Designing a minibinder against TATA-box-binding protein

The target was the TATA-box-binding protein of a DPANN-group archaeon, possibly a single domain of it. Proteins of this family recognize promoter DNA and help start transcription.

Target sequence: MAETTPSTKSKSEYKIQNIVATTSLGKPVPLVKLARTQPNTEYNPKTFPGLVLRIKEPKSAVLVFSSGNLVCTGTKSVAQVKKVIEEVIKQLRKINVNVTITPKITVQNIVASGTIDLKLNLNFLALEMENTE

The site comprised a beta strand and the largely hydrophobic surface beside it, including a loop and a short helix. The binder was a miniprotein of 65 residues.

Starting binder sequence: EIIIQITRDKDGELYAYIYLDGKYHKFGNAAAFYRFLKYLREKYKDDEEAVSLIDAFFDLLELLQ

Backbone model:
Amino acid sequence: MAETTPSTKSKSEYKIQNIVATTSLGKPVPLVKLARTQPNTEYNPKTFPGLVLRIKEPKSAVLVFSSGNLVCTGTKSVAQVKKVIEEVIKQLRKINVNVTITPKITVQNIVASGTIDLKLNLNFLALEMENTE
Amino acid sequence: EIIIQITRDKDGELYAYIYLDGKYHKFGNAAAFYRFLKYLREKYKDDEEAVSLIDAFFDLLELLQ
Repeated sequence: MAETTPSTKSKSEYKIQNIVATTSLGKPVPLVKLARTQPNTEYNPKTFPGLVLRIKEPKSAVLVFSSGNLVCTGTKSVAQVKKVIEEVIKQLRKINVNVTITPKITVQNIVASGTIDLKLNLNFLALEMENTE
Repeated sequence: EIIIQITRDKDGELYAYIYLDGKYHKFGNAAAFYRFLKYLREKYKDDEEAVSLIDAFFDLLELLQ
């Protein structure tokens, strides 16, 4: 069975492509020390002030800033974001940086894509809503 | 193919973009996007595939609120 041509109307598919989320650890992070001790990092402060920490599972990249701000990218669910942040905290504990708070996660951006057979008139919708920019 | 991007600006306000058939449309606040989704859901209420996708977009909005 080869589904080379999906049936019209049989299924609309959508998929979260990426979630960008931020959080603050509530304390500074020693980026040089982290980069020196952890192999999954890249830190080139002359080109970018943050440290890139790559995590395999869930597959993601975390931007770690010296302020303790984190930007988590590449995840496809909030549950994945939470796991990634927990892993960052775990790695910081290995270098005696103890995060004592439970960081609040703020979702900043979601990209999702799908296939759908709709005939939309977006100009008509703009007139009806009057708030569409 | 449709692409939805929902994002938060520097002031914490939500806005959304829809890319459809090479066209790009911006909704300047979450309320406008929410009203758009409600309109679509009513218009296509008899199309189970469309309703399923529209409901998924409502779920995405909830993730950001």

The binder's first strand paired with the target's, with binder Ile2, Ile4, Ile6 and Arg8 making backbone hydrogen bonds to target Gly114, Ala112, Ile110 and Gln108, respectively. Its first helix lay against target Leu118, Leu120 and Leu125, and its second covered target Tyr14, Ile16 and Ile110. All structures and outcomes described here were predicted in silico, not measured.

Step 1. Binder Glu49 to Gly, in the second helix, ranked better than the starting design. The glutamate had rested against target Ser10 and Lys11 and hydrogen-bonded to the Lys11 backbone. Glycine kept only the backbone hydrogen bond to target Ser12, while binder Tyr39 gained contact with target Glu128. Removing the side chain may have let the binder settle more favorably. The substitution was carried forward.

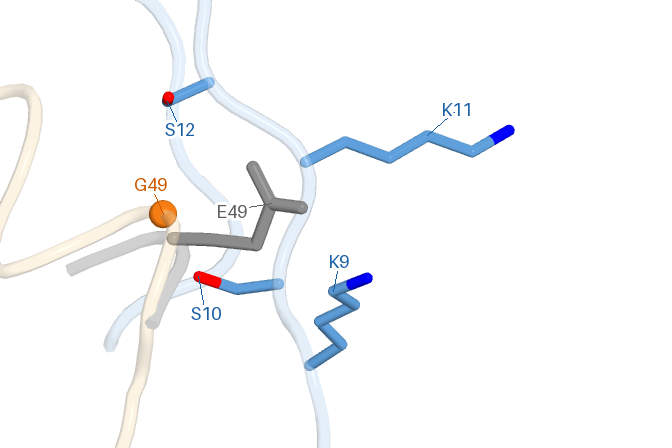
Binder Glu49 to Gly is shown with the old side chain in gray, the new residue in orange and target Lys9, Ser10, Lys11 and Ser12 in blue. Only one of the repeated predictions is pictured each time, with dashes for its possible hydrogen bonds; the discussion ignores those that don't recur across predictions.

Step 2. Binder Ile4 to Leu, in the first strand, ranked about level with the best design so far. The backbone hydrogen bond to target Ala112 persisted, as might be expected for an exchange of similar aliphatic side chains. Isoleucine stayed.

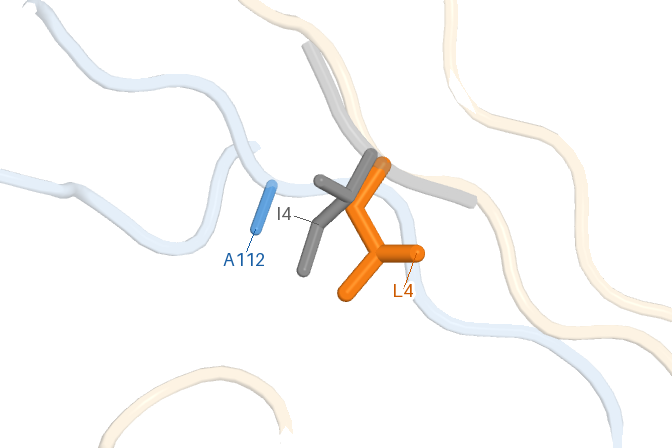
Binder Ile4 to Leu is shown beside target Ala112.

Step 3. Binder Ala32 to Glu in the first helix and Phe57 to Tyr in the second were together predicted to bind far more weakly. Ala32 had only grazed target Met129, and Phe57 had leaned on target Tyr14. Both replacements added polarity, but the binder could no longer be placed reliably, so no new contacts could explain the loss. Neither was kept.

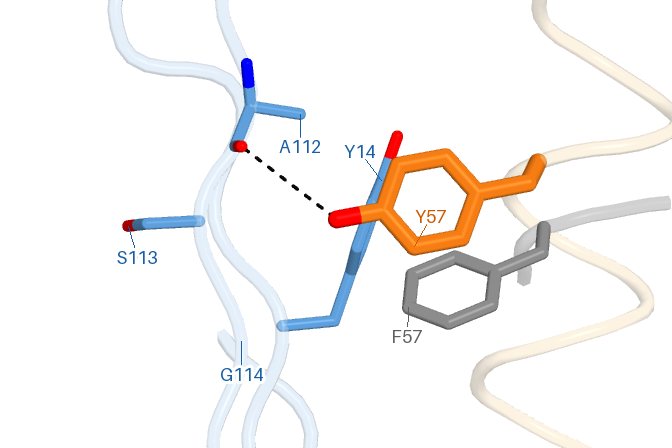
Binder Phe57 to Tyr is shown with target Tyr14, Ala112, Ser113 and Gly114.

Step 4. Binder Arg35 to Lys in the first helix, again with Phe57 to Tyr, ranked far worse. Arg35 had made only marginal contact with target Met129, and the new complex was again uncertain. The shared tyrosine was the likelier cause, perhaps because its hydroxyl was buried near target Tyr14 without a partner, although it was never tested alone. Both substitutions were dropped.

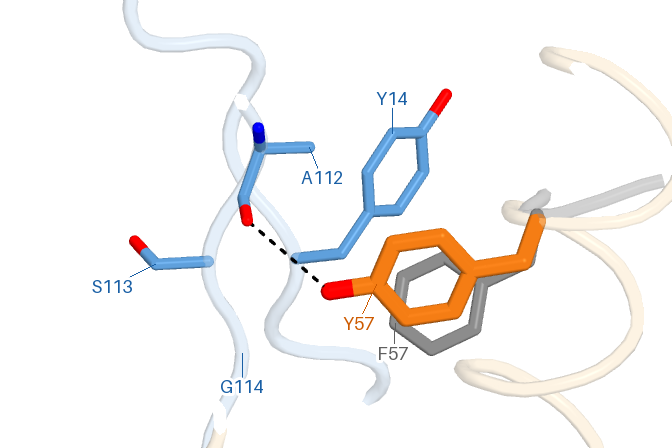
Binder Phe57 to Tyr appears near target Tyr14 and the strand from Ala112 to Gly114.

Step 5. With binder Glu48 to His and Leu53 to Tyr, both in the second helix, the modelled interaction got much weaker. Glu48 had touched target Lys9, whereas histidine found no lasting partner. Tyrosine kept the leucine's contacts with target Tyr14 and Ile116 and added Ser12, Glu13 and Thr115, but binder Leu20 and Tyr39 lost target Leu120 and Glu128, respectively. Either removing an acid near a lysine or inserting a bulky polar ring could have been responsible, and the pair was discarded.

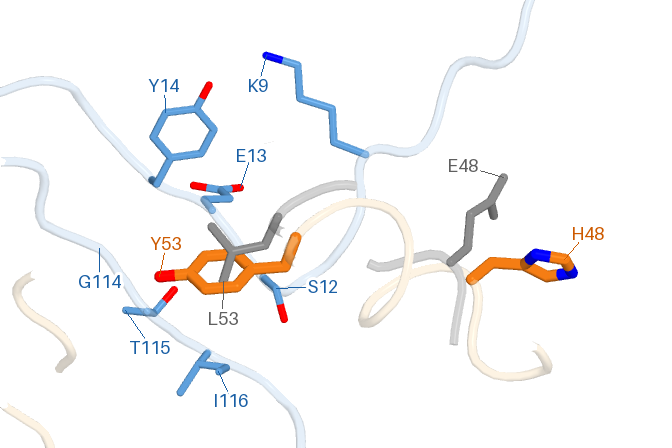
Binder Glu48 to His and Leu53 to Tyr are shown with target residues including Lys9, Tyr14 and Ile116.

Step 6. Binder Ile2 to His underperformed in silico by a wide margin. Isoleucine had both lain against target Gly114 and paired with its backbone, while the histidine variant had no dependable placement. This end of the strand probably favored a hydrophobic, beta-branched residue over a polar ring, and Ile2 remained.

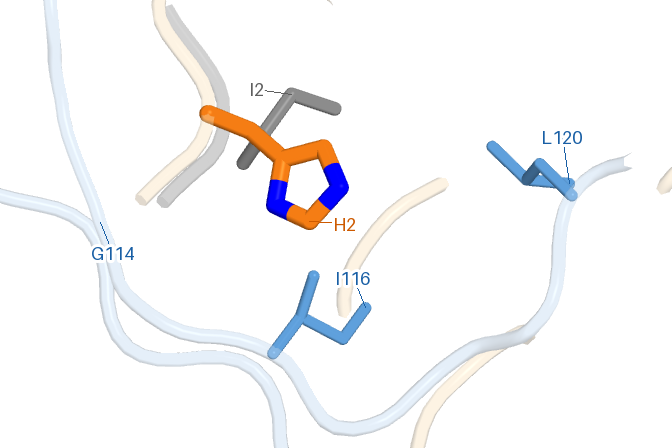
Binder Ile2 to His is shown with target Gly114, Ile116 and Leu120.

Step 7. Binder Glu1 to Tyr, at the amino terminus, was predicted to bind more weakly. Glutamate had touched target Ser113. Tyrosine kept that contact, added a hydrogen bond to the serine and reached target Gly114. These gains did not explain the result, and the substitution was dropped.

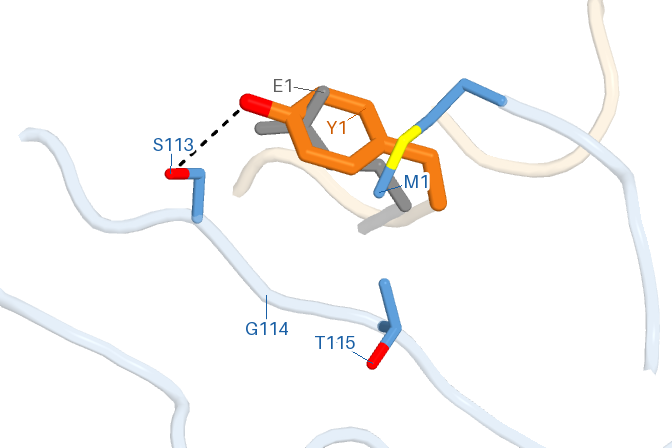
Binder Glu1 to Tyr appears with target Met1, Ser113, Gly114 and Thr115.

Step 8. Binder Gln5 to Trp, in the first strand, ranked far worse. Both side chains rested on target Val111, but with tryptophan, binder Tyr39 lost contact with target Glu128. The large indole found no additional partner and may have disturbed the wider fit. Glutamine was retained.

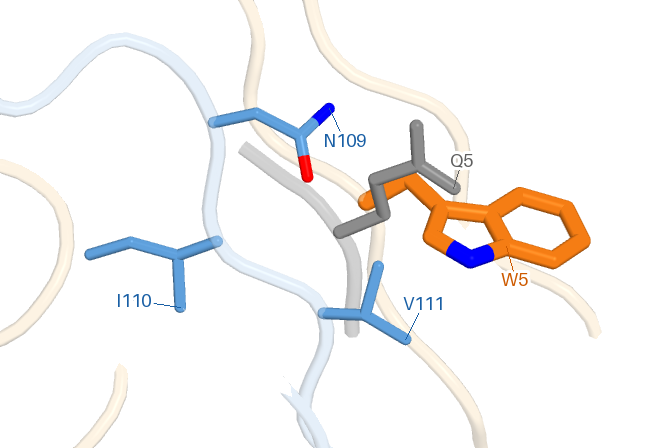
Binder Gln5 to Trp is shown with target Asn109, Ile110 and Val111.

Step 9. Binder Phe36 to Tyr, in the first helix, was expected to hurt binding. Phenylalanine had contacted target Met129, and tyrosine reached Leu125 as well, but the binder shifted. Its Ile2 and Phe27 gained target Ile116 and Leu125, respectively, while its Leu20 and Tyr44 left target Leu120 and its Tyr39 left target Glu128. The hydroxyl plausibly suited this nonpolar patch poorly, and it was not kept.

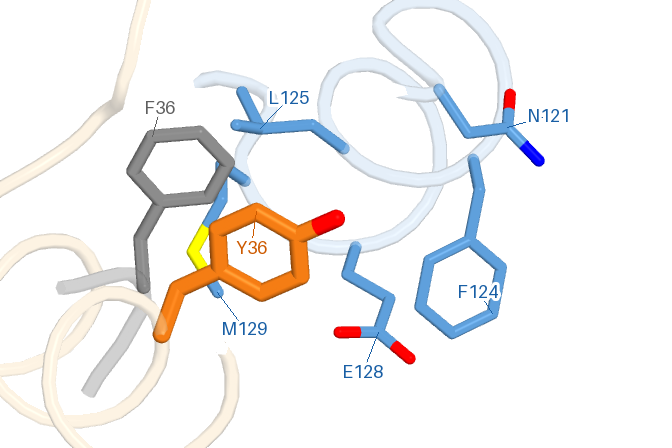
Binder Phe36 to Tyr is shown with target residues including Leu125, Glu128 and Met129.

Step 10. Binder Ile4 to Phe made the modelled interaction much weaker. The backbone hydrogen bond to target Ala112 survived, so the contacts offered no explanation. Since leucine had been tolerated, an aromatic ring may simply have been too large here. Isoleucine again stayed.

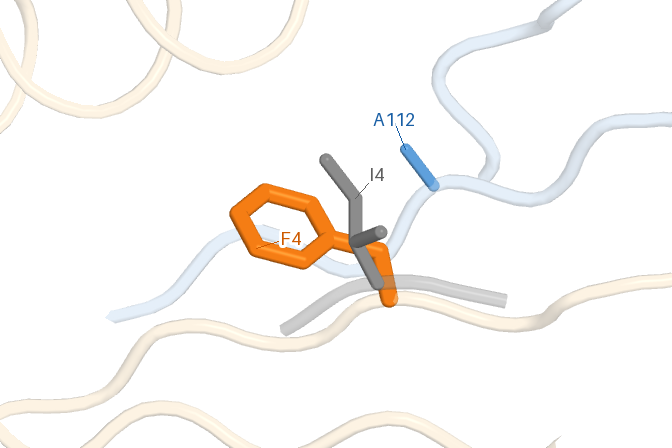
Binder Ile4 to Phe is shown beside target Ala112.

Step 11. Binder Thr7 to Asn in the first strand, with Ala56 to Gly in the second helix, outperformed the best design so far in silico. Asparagine kept a hydrogen bond to target Asn109 but gave up the threonine's packing there and its bond to the target Gln108 backbone. Glycine only brushed target Tyr14, where alanine had sat snugly. The sparser contacts did not account for the gain, and neither substitution could be credited alone. Both were carried forward.

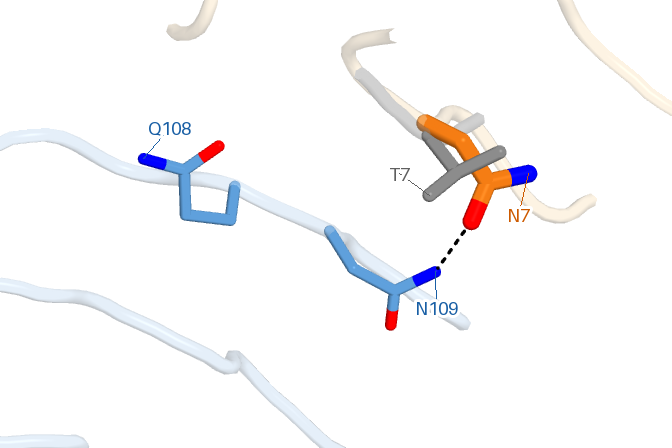
Binder Thr7 to Asn appears with target Gln108 and Asn109.

Step 12. Binder Leu53 to Phe and Leu64 to Ala, in the second helix, left predicted binding about unchanged. Phenylalanine added target Glu13 to the contacts with Tyr14 and Ile116, while alanine largely relinquished target Val107 and Ile110. Binder Leu60 also traded target Ile110 for Ala112. A gain may have offset a loss, or both may have mattered little. Neither was adopted.

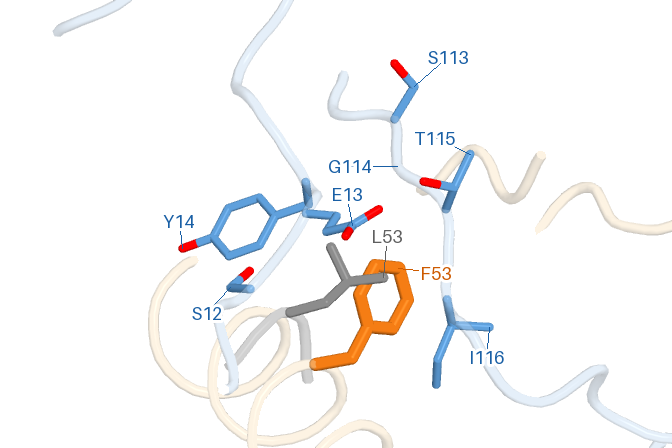
Binder Leu53 to Phe is shown with target residues including Glu13, Tyr14 and Ile116.

Step 13. With binder Asp47 to Asn, in the loop between the helices, the design was predicted to bind more tightly. Aspartate had no consistent partner, whereas asparagine lightly touched target Asp117 and Leu118. Elsewhere, binder His25 gained a hydrogen bond to target Asn123, and binder Phe36 reached target Ala126. The neutral amide may have relieved repulsion from target Asp117 while preserving the side chain's shape. It was carried forward.

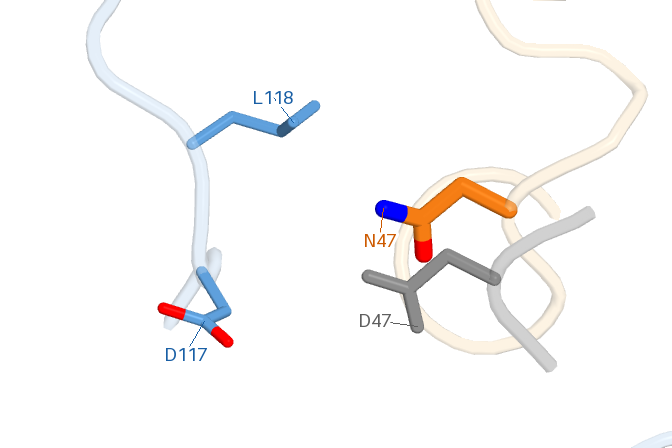
Binder Asp47 to Asn is shown beside target Asp117 and Leu118.

Step 14. Binder Ile3 to Val, in the first strand, made no clear difference in silico. Isoleucine had skimmed target Val111, Ala112 and Ser113, and valine settled against Ser113. Binder Leu63 gained target Val78, while binder Leu40 lost target Leu125. Either beta-branched residue seemed adequate, and isoleucine stayed.

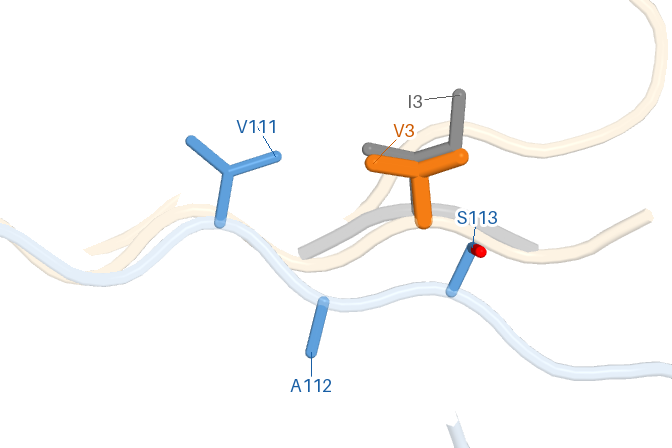
Binder Ile3 to Val appears with target Val111, Ala112 and Ser113.

Step 15. Binder Leu63 to Phe, late in the second helix, ranked worse. The ring contacted target Val78 in place of Ile110. Among other rearrangements, binder Asp21 replaced Ile18 against target Leu122, and binder His25 lost its hydrogen bond to target Asn123. The larger side chain may have fitted poorly over target Ile110 and nudged the whole interface. Leucine was retained.

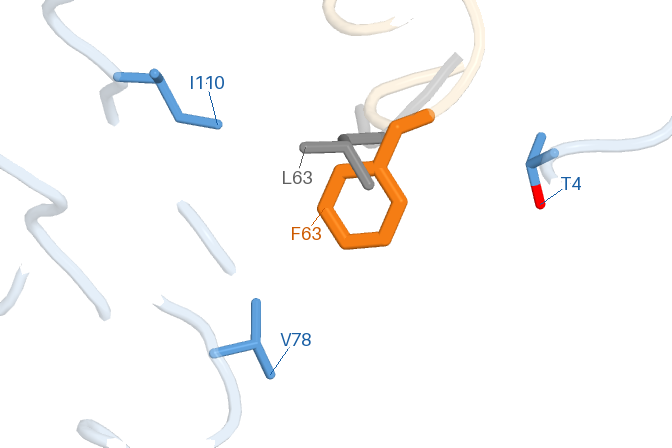
Binder Leu63 to Phe is shown with target Thr4, Val78 and Ile110, with the earlier binder superimposed on the new pose.

Step 16. Binder Ile4 to Val and Leu53 to Val together ranked about the same as the best design so far. Val4 preserved the backbone pairing with target Ala112. Val53 kept target Ile116 but exchanged Glu13 and Tyr14 for Gly114. Binder Gly56 gained a backbone hydrogen bond to target Tyr14, perhaps offsetting the one lost between binder His25 and target Asn123. The pair was not adopted.

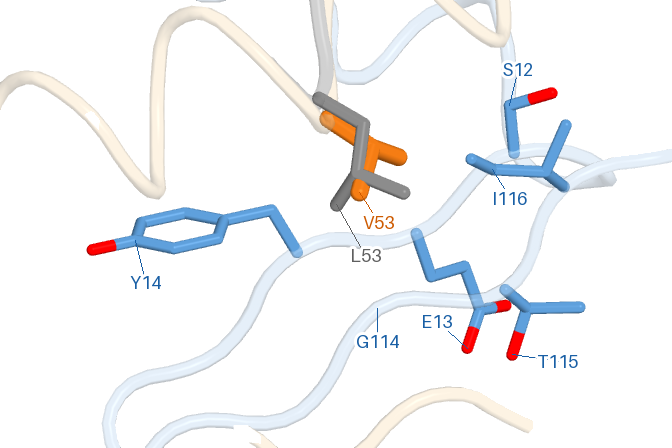
Binder Leu53 to Val is shown with target residues including Tyr14, Gly114 and Ile116.

Step 17. Binder Ile4 to Val alone left the modelled interaction about as strong as before. The binder shifted, with its Glu1 moving from target Ser113 to Thr115 and its Leu40 replacing Ile18 against target Leu122, yet the backbone bond to target Ala112 held. The position thus appeared to accept a smaller aliphatic residue too, but isoleucine remained.

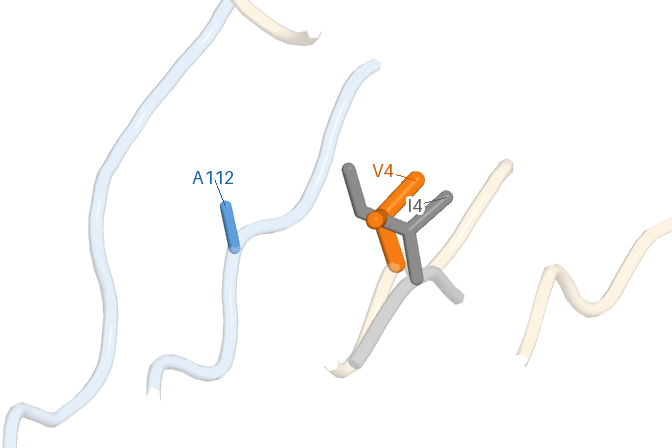
Binder Ile4 to Val is shown beside target Ala112.

Step 18. Binder Ile6 to Phe, in the first strand, with Leu53 to Val underperformed in silico. Phe6 kept the pairing with target Ile110 and added a backbone hydrogen bond to Asn109, while Val53 exchanged target Tyr14 for Ser12 and Gly114. Binder His25 lost its bond to target Asn123, and binder Lys43 lost its salt bridge with target Glu128. Because Val53 had been tolerated in step 16, the aromatic ring was the more probable cause. Neither was kept.

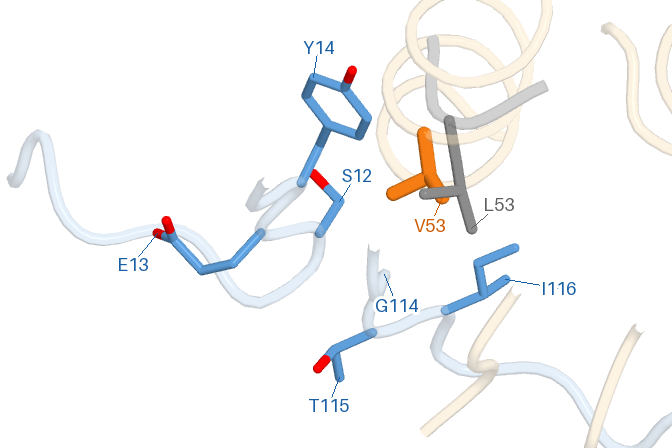
Binder Leu53 to Val appears with target residues including Ser12, Glu13, Gly114 and Ile116.

The best design overall came from step 13 and carried Thr7 to Asn, Asp47 to Asn, Glu49 to Gly and Ala56 to Gly. It ranked far better than the starting design, and its interface was predicted with confidence.

Final binder sequence: EIIIQINRDKDGELYAYIYLDGKYHKFGNAAAFYRFLKYLREKYKDNEGAVSLIDGFFDLLELLQ

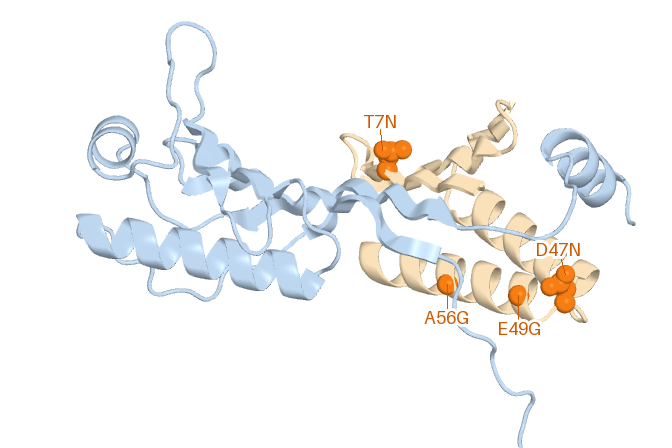
The final complex is shown with the target in pale blue, the binder in pale orange and the side chains that differ from the start as orange spheres.

Against this target, the predictions favored a binder strand whose Ile2, Ile4, Ile6 and Arg8 paired with the target backbone from Gly114 to Gln108. Aliphatic side chains suited binder positions 2, 3, 4 and 6, while the modest polar residues Gln5 and Asn7 met target Val111 and Asn109. Hydrophobic residues carried much of the rest. Binder Leu53, Leu60, Leu63 and Leu64 covered the surface around target Tyr14, Ile110 and Ile116, and binder Ile18, Leu20, Phe36, Leu40 and Tyr44 covered target Leu118, Leu120, Leu122, Leu125 and Met129. Alongside these, binder His25 hydrogen-bonded to target Asn123, and the basic Arg35 and Lys43 paired with target Glu130 and Glu128.

The predictions also favored uncharged Asn47 and Gly49 over the binder's original acids, and Asn7 with Gly56 as a pair. They disfavored rings at binder positions 1, 2, 4, 5, 63 and probably 6, as well as an added hydroxyl on Phe36 and probably Phe57. Overall, preserving the strand pairing and removing selected negative charges fared better in silico than enlarging side chains to touch more of the target.